# Mutating a nanobody against a Toprim domain-containing protein

The target is a Toprim domain-containing protein from a Nitrospirota bacterium.

Target sequence, possibly a single domain: MKLDIEEIEYIRRIFDDLLYLNRSIPIIVEGKRDRIALKRLGLEGKIILLHRGQNIYEFCEDILKKYEKVILLIDWDKRGEQLYQKVTDLLKGHFEEYSIFRETLIRLFGKEIKEVEEIPKILREYGIFQ

Starting nanobody, numbered sequentially: DVQLVESGGGVVQPGGSLRLSCVASGYTFGPYVVGWYRQAPGKEREKVAHIASLNITNYADSAKGRFTISRDESKNTVYLQMNSLRPEDTAAYYCRAFRLREDVAYWGQGTLVTVSS

The predicted pose of the binder on its target:
């Protein structure tokens, strides 16, 4: 589904805000390909990979000890939604202020892409980033 | 300065409806995420719903299907339509406005909702 000009301008602002916030607020992603994709978008701050195959409860506890606020960019396919639910249950209110980033991506692109690593491609198709 | 004023609270019977309003002065809602939060006695404050640009909304599980958040930019107002009210919805309801780049949120004074027979 094509985006109109208002939607394109809104996603530009959301990404400008993401770039700004990531300078001091970490983004949590599932894997290395997601981190590479976000770095291609110009994100210069901390991008943290979910704990690989270990205890997600300990990962989230460590996150809460180290960071007051976080941004979650977890895939929104079936597996990603299940993982997102677990992570948000464990992080409670530390993610809520910035949940709009993932919500916006799902609302605007959710039928075209399902994974964070696909974000650079879809943004290039709309002329939003590069 | 930004001020948020809630209204529309009151006493209703179970199954009833209320419409809460949050009127802002000193800014427009456009750059903000605006939400409704509630706090029952002895409990922690919890999010009920929020609305952002393009009417992107999110609801707590407890509100889904019963509550609707909406906004009217011409009146600089955000609404929470609450239907099928239950005694556990009894709480003080607060409007909150938050800009993504700012570490400051604005809160209203709250409006009391009581659901009892």
């Amino acid at each position: 589904m094509k985006l109109d000009i208002e939607e394109i301008e809104y996603i530009r602002r959301i990404f400008d805000d993401l770039l700004y916030l990531n300078r001091s607020i970490p983004i949590i992603v599932e894997g290395k390909r997601d981190r590479i994709a976000l770095k291609r978008l110009g994100l210069e701050g901390k991008i943290i990979l979910l704990h690989r195959g270990q205890n997600i409860y300990e990962f989230c506890e460590d996150i809460l000890k180290k960071y007051e606020k976080v941004i979650l960019l977890i895939d929104w396919d079936k597996r990603g939604e299940q993982l997102y639910q677990k992570v948000t249950d464990l992080l409670k209110g530390h993610f809520e202020e910035y949940s709009i980033f993932r919500e916006t991506l799902i609302r605007l692109f959710g039928k075209e892409i399902k994974e964070v690593e696909e974000i650079p491609k879809i943004l290039r198709e709309y002329g939003i980033f590069q | 300065d930004v001020q948020l004023v809630e209204s529309g609270g009151g006493v209703v019977q179970p199954g009833g409806s209320l419409r809460l309003s949050c009127v802002a002065s000193g800014y427009t809602f456009g750059p903000y995420v605006v939400g409704w939060y509630r706090q029952a006695p002895g409990k922690e404050r919890e999010k009920v719903a929020h609305i952002a640009s393009l009417n992107i909304t999110n609801y707590a599980d407890s509100a889904k299907g019963r509550f609707t958040i909406s906004r009217d930019e011409s009146k600089n107002t955000v609404y929470l339509q609450m239907n099928s009210l239950r005694p556990e919805d009894t709480a003080a309801y607060y409007c909150r406005a938050f800009r993504l780049r700012e570490d400051v949120a604005y809160w209203g004074q709250g409006t009391l909702v009581t659901v009892s027979s």

All structures and outcomes here come from computer prediction, not laboratory measurement.

## Y32D/D103N

Neither Y32 in the binder's CDR1 nor D103 in its CDR3 has a steady partner on the target. Predicted affinity for the Y32D/D103N mutant goes up, making it the running best. N103 rests against target L21 and hydrogen-bonds to target Y98, while D32 lies near the like charge of target D17. The neutral amide's contacts may outweigh that repulsion, although neither mutation is tested alone.

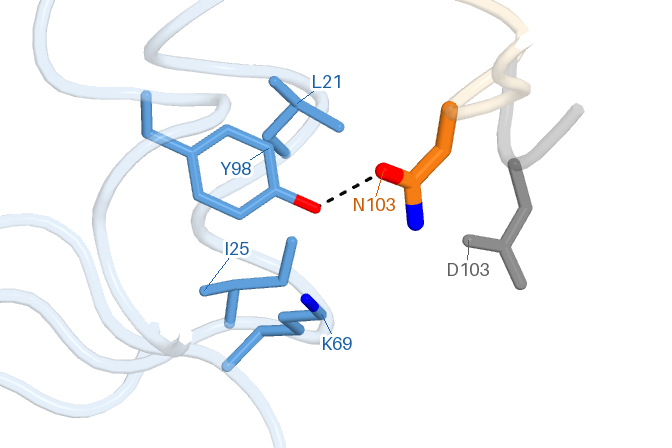
D103N, with the old side chain gray, the new one orange, and target L21, I25, K69 and Y98 blue. The close-ups each come from a single predicted structure, whose polar contacts are dashed; a bond that most other predictions lack is treated as absent in the text.

## S53P/N58G/L100I

In CDR2, S53 touches target Y10 and N58 hydrogen-bonds to target E103. In CDR3, L100 nestles among target D17, L21, I100 and F101. The takeaway for S53P/N58G/L100I is that predicted binding deteriorates. Proline keeps the Y10 contact, but glycine loses E103, and isoleucine misses target I100 and F101. Either loss could be responsible.

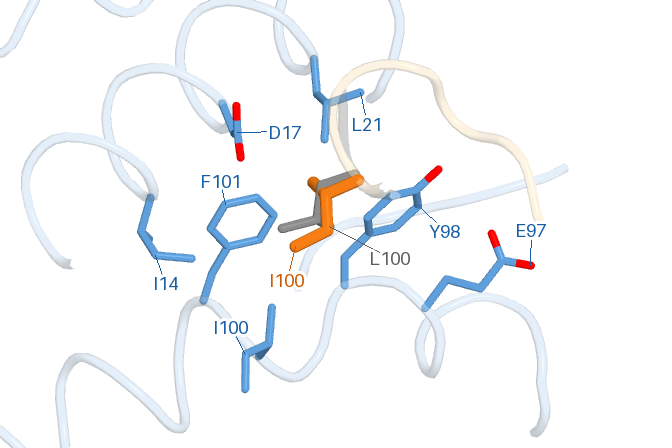
L100I among target D17, L21, I100 and F101.

## N103F

Binder N103 contacts target L21 and Y98. Comparing N103F with the running best gives a large predicted advantage to the running best. The mutant cannot be placed reliably on the target. Phenylalanine cannot supply the amide's hydrogen bond, and its ring may be too bulky here.

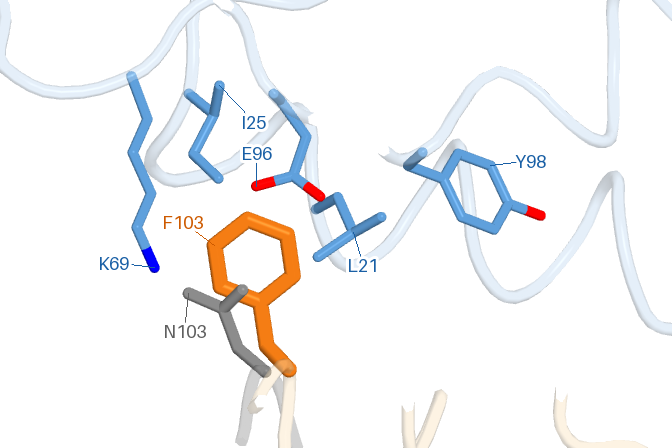
N103F near target L21, K69 and Y98.

## L100F

Binder L100 occupies the largely hydrophobic patch formed by target D17, L21, I100 and F101. Predicted affinity for L100F stays about the same, and leucine is retained. Phenylalanine keeps these contacts and adds target Y98, so the patch appears to accept a ring without rewarding it.

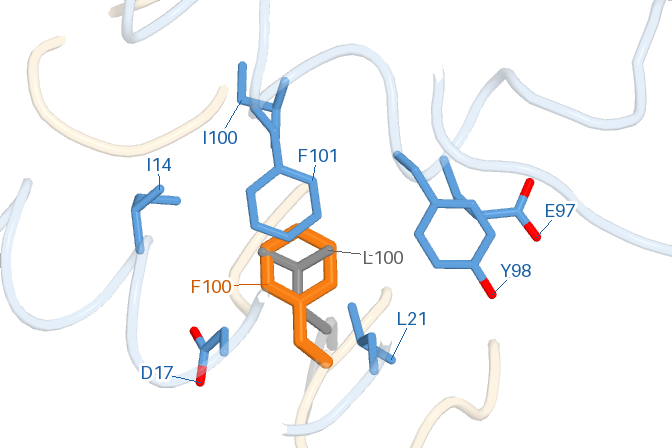
L100F beside target L21, Y98, I100 and F101.

## S53F/R101V

Binder S53 meets target Y10, while R101 in CDR3 forms a salt bridge with target D17 and leans on target Y20. For S53F/R101V, modelled binding weakens. F53 reaches target E6 as well as Y10. Valine touches D17 and Y20 but has no charge, so the missing salt bridge is a plausible cost, as is bulk at position 53.

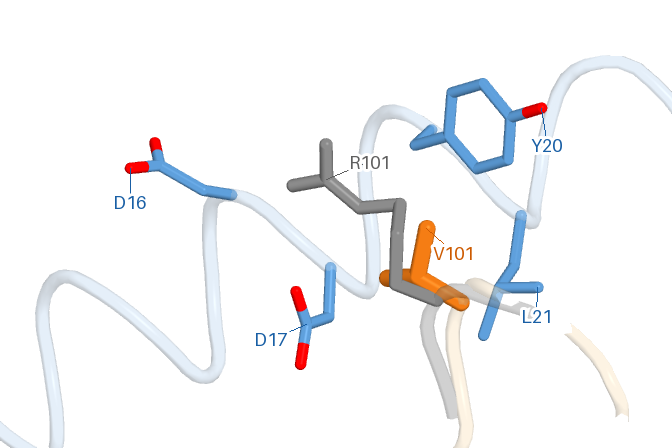
R101V with target D16, D17, Y20 and L21.

## L54F/N55L/F98K

In CDR2, L54 lies against target E6, E7, Y10 and L108, and its backbone hydrogen-bonds to target R107, which binder N55 only grazes. F98 in CDR3 rests on target E97 and Y98. Against L54F/N55L/F98K, the running best leads by far in predicted binding. No dependable complex emerges, so contacts cannot identify the cause.

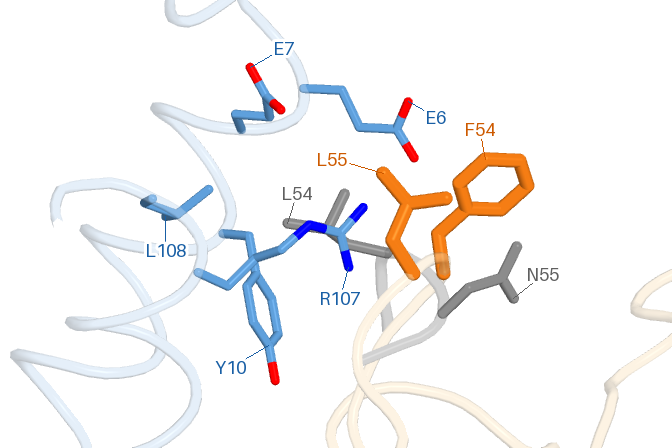
L54F/N55L overlaid on the earlier pose, near target E6, E7, Y10, R107 and L108.

## A52M/L100W

Binder A52, in CDR2, touches target I100, part of the patch that binder L100 covers. Predicted affinity for A52M/L100W drops sharply, and the binder's placement becomes uncertain. Enlarging both side chains around the same target residue may overcrowd it.

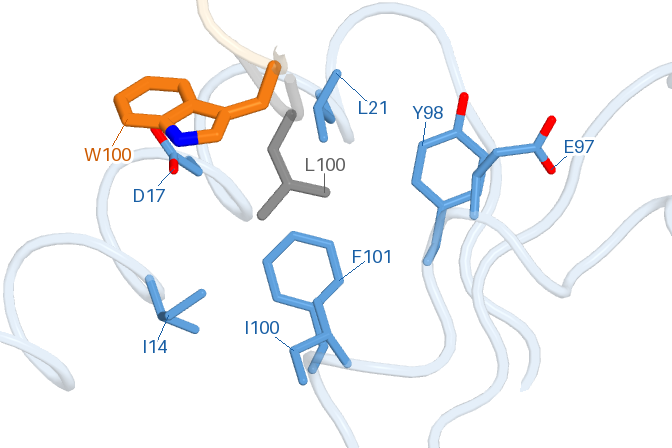
L100W overlaid on the earlier pose, among target L21, I100 and F101.

## S53F/N103D

Binder S53 contacts target Y10, and binder N103 contacts target L21 and Y98. The result for S53F/N103D is that computed binding deteriorates. F53 again adds target E6. The restored aspartate keeps the Y98 hydrogen bond and gains a salt bridge with target K69, but leaves L21. These gains apparently fail to offset the lost packing, the bulk at position 53, or both.

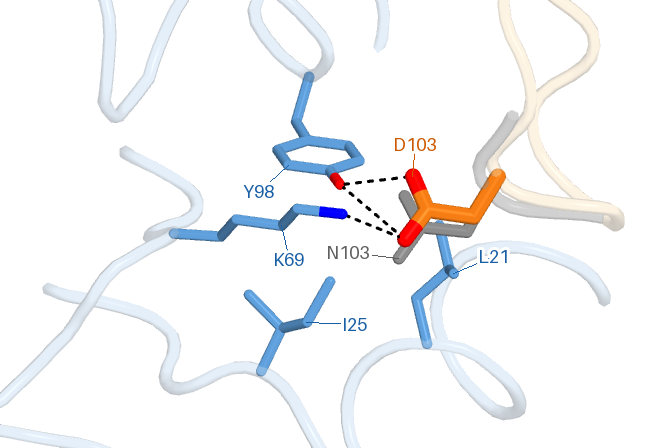
N103D beside target L21, K69 and Y98.

## A52S/F98W

Binder A52 sits on target I100, and binder F98 on target E97 and Y98. Between A52S/F98W and the running best, predicted binding strongly favors the running best. Serine still touches I100, but tryptophan keeps only E97. Binder S53 also loses target Y10, and binder L54 loses target E7, suggesting that the disturbance spreads along CDR2.

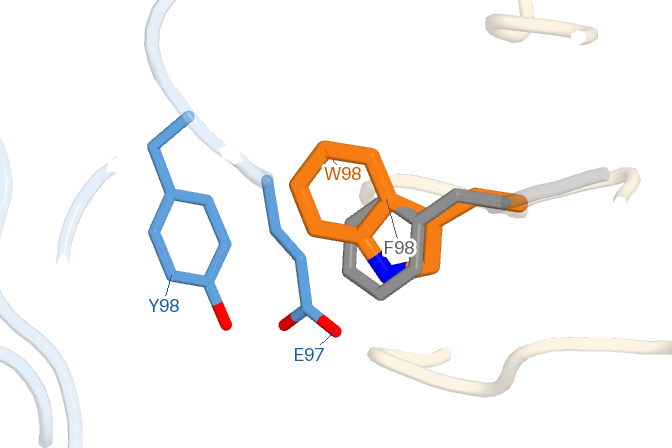
F98W with target E97 and Y98.

## P31I/S53G/V104R

P31 in CDR1 and V104 in CDR3 make no lasting target contact, while binder S53 touches target Y10. Predicted affinity for P31I/S53G/V104R rises, and all three mutations enter the running best. I31 now lies against target Y10 and R13, and the G53 backbone hydrogen-bonds to Y10. R104 finds no steady partner. Added nonpolar packing and a closer backbone approach may both help, though their shares are unknown.

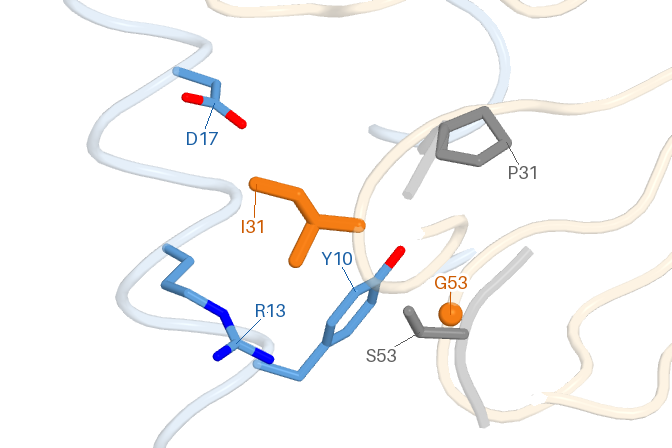
P31I/S53G near target Y10, R13 and D17.

## G53Q/F98Y

Binder G53 bonds through its backbone to target Y10, and binder F98 covers target E97 and Y98. The takeaway for G53Q/F98Y is that predicted binding deteriorates greatly. Glutamine touches Y10 without the hydrogen bond, and tyrosine keeps only E97. The binder shifts, giving up contacts with target I100, F101 and R107, perhaps because one or both larger side chains cannot fit the earlier arrangement.

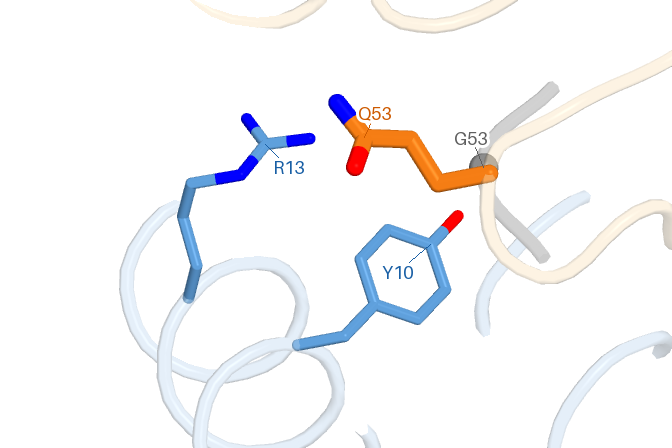
G53Q beside target Y10 and R13.

## G53L/R96K

Binder G53 hydrogen-bonds to target Y10. R96 in CDR3 forms a salt bridge with target E97 but also approaches the positive target K69. Set against G53L/R96K, the running best holds a wide advantage in modelled binding. The mutant has no convincing docked position. Leucine may obstruct the approach that glycine permits, but an effect of lysine cannot be excluded.

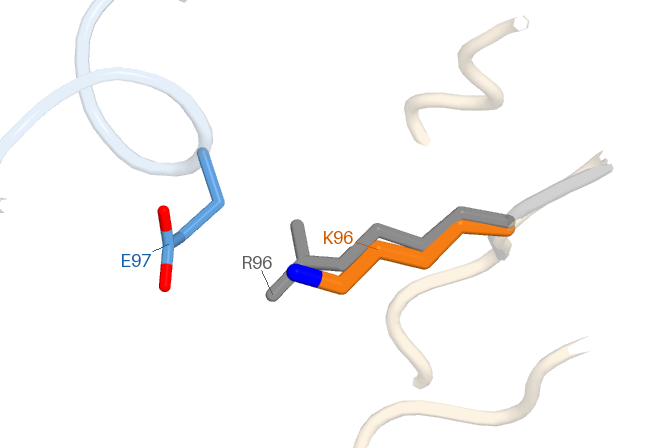
R96K overlaid on the earlier pose, near target E97.

## V34M

V34 in CDR1 has no stable contact with the target. Predicted affinity for V34M is essentially unchanged, and valine stays. Methionine also finds no partner. Elsewhere, some packing on target I100 and L21 disappears while binder K47 meets target E96, changes that may roughly cancel.

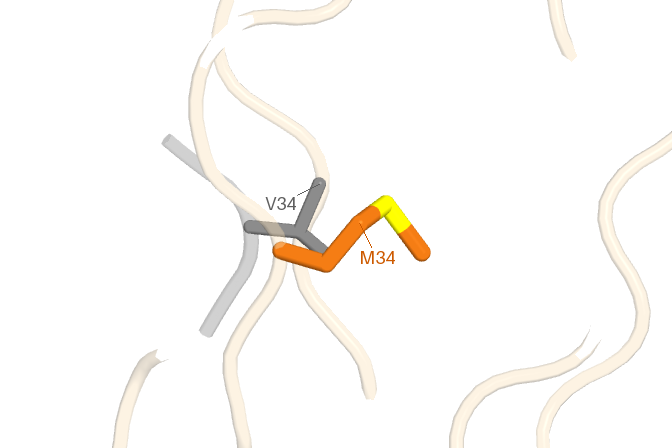
V34M, with no target residue close enough to draw.

## L100N

Binder L100 contacts target D17, L21, I100 and F101. With L100N, expected binding falls steeply, and no reliable complex is found. Asparagine is close to leucine in size but polar. Since phenylalanine is tolerated, hydrophobic character is the likely requirement.

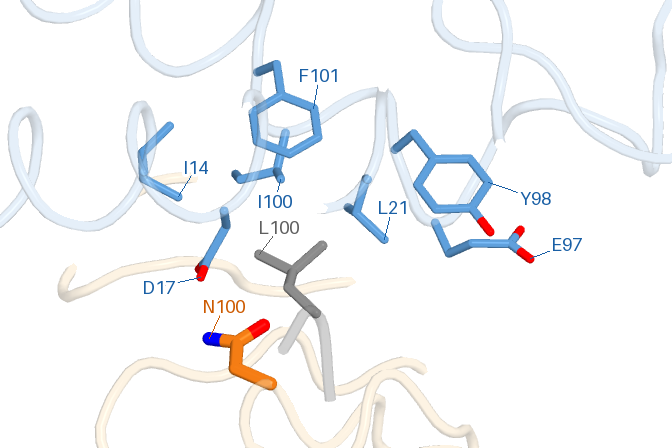
L100N overlaid on the earlier pose, among target D17, L21, I100 and F101.

## L54I/I56V/F98M

Binder L54 meets target E6, E7, Y10 and L108; its CDR2 neighbor I56 meets target I100, T104 and R107; and binder F98 meets target E97 and Y98. In predicted binding, L54I/I56V/F98M trails the running best by a large margin. Its position on the target is unresolved. All three side chains remain hydrophobic, which suggests that shape also matters at one or more of these sites.

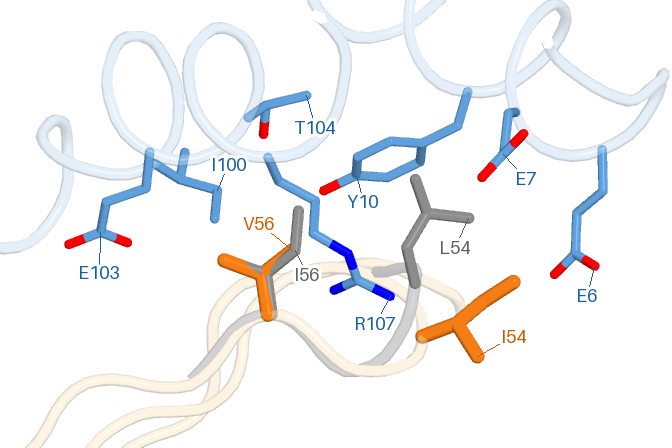
L54I/I56V overlaid on the earlier pose, near target Y10, I100, T104 and R107.

## I31R/L54F/R96K

Binder I31 and L54 both touch target Y10 and nearby residues, while binder R96 pairs with target E97. Predicted affinity for I31R/L54F/R96K goes far down. The binder docks differently: R31 has no steady partner, F54 lies on target G127, F129 and Q130, and K96 touches target I5 and pairs with target E6. The original fit is probably disrupted, though no single mutation can be blamed.

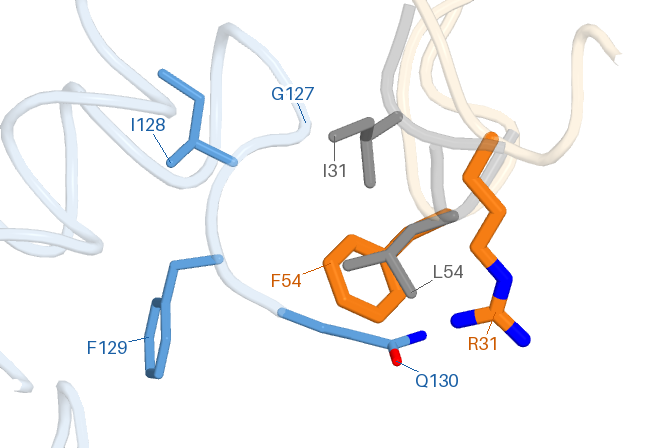
I31R/L54F, with the old binder overlaid on the new pose, near target G127, F129 and Q130.

## R96H

Binder R96 has both an attractive neighbor, target E97, and a repulsive one, target K69. The takeaway for R96H is that predicted binding improves, and it becomes the running best. Histidine only brushes E97, so the salt bridge is gone, but so is the like-charge approach to K69. A shorter, mostly neutral side chain may gain more by relieving repulsion than it loses in attraction.

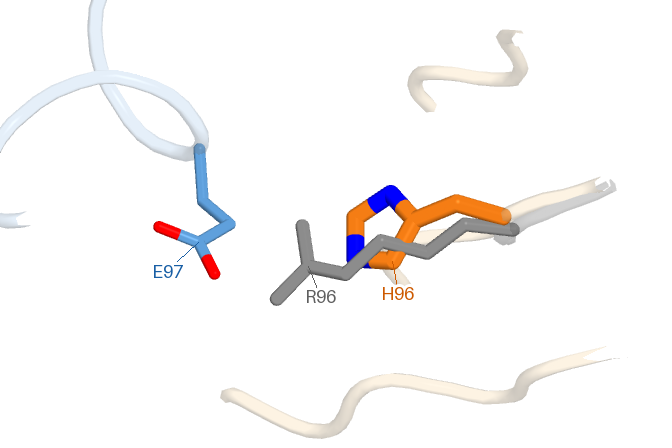
R96H beside target E97.

## The mutations in combination

The overall best design carries P31I/Y32D/S53G/R96H/D103N/V104R. It is predicted to bind far better than the starting nanobody, with a confidently modelled interface.

Final sequence: DVQLVESGGGVVQPGGSLRLSCVASGYTFGIDVVGWYRQAPGKEREKVAHIAGLNITNYADSAKGRFTISRDESKNTVYLQMNSLRPEDTAAYYCHAFRLRENRAYWGQGTLVTVSS

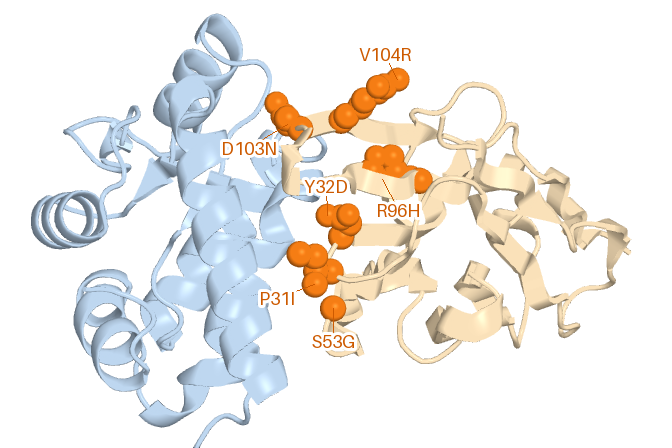
The final complex, with the target pale blue, the binder pale orange, and side chains that differ from the start as orange spheres.

The predictions favor closely fitted hydrophobic side chains along this target's helices. Binder position 100 suits leucine or phenylalanine against target L21, I100 and F101. Binder V33, A52 and I56 also gather around target I100, binder I31 and L54 flank target Y10, and binder F98 covers target E97 and Y98. Glycine at binder position 53 appears to leave room for a backbone hydrogen bond to Y10.

Around this packing, the favored design places H50 and N58 to hydrogen-bond with target E103, R101 to pair with target D17, and N103 to hydrogen-bond with target Y98. At binder position 96, histidine is preferred to arginine despite the lost salt bridge.

The clearest things to avoid in the binder are polar asparagine at 100 and bulky phenylalanine at 103. The predictions also disfavor mutants that enlarge position 53 or replace A52, L54 or F98, although that evidence comes entirely from combined mutations.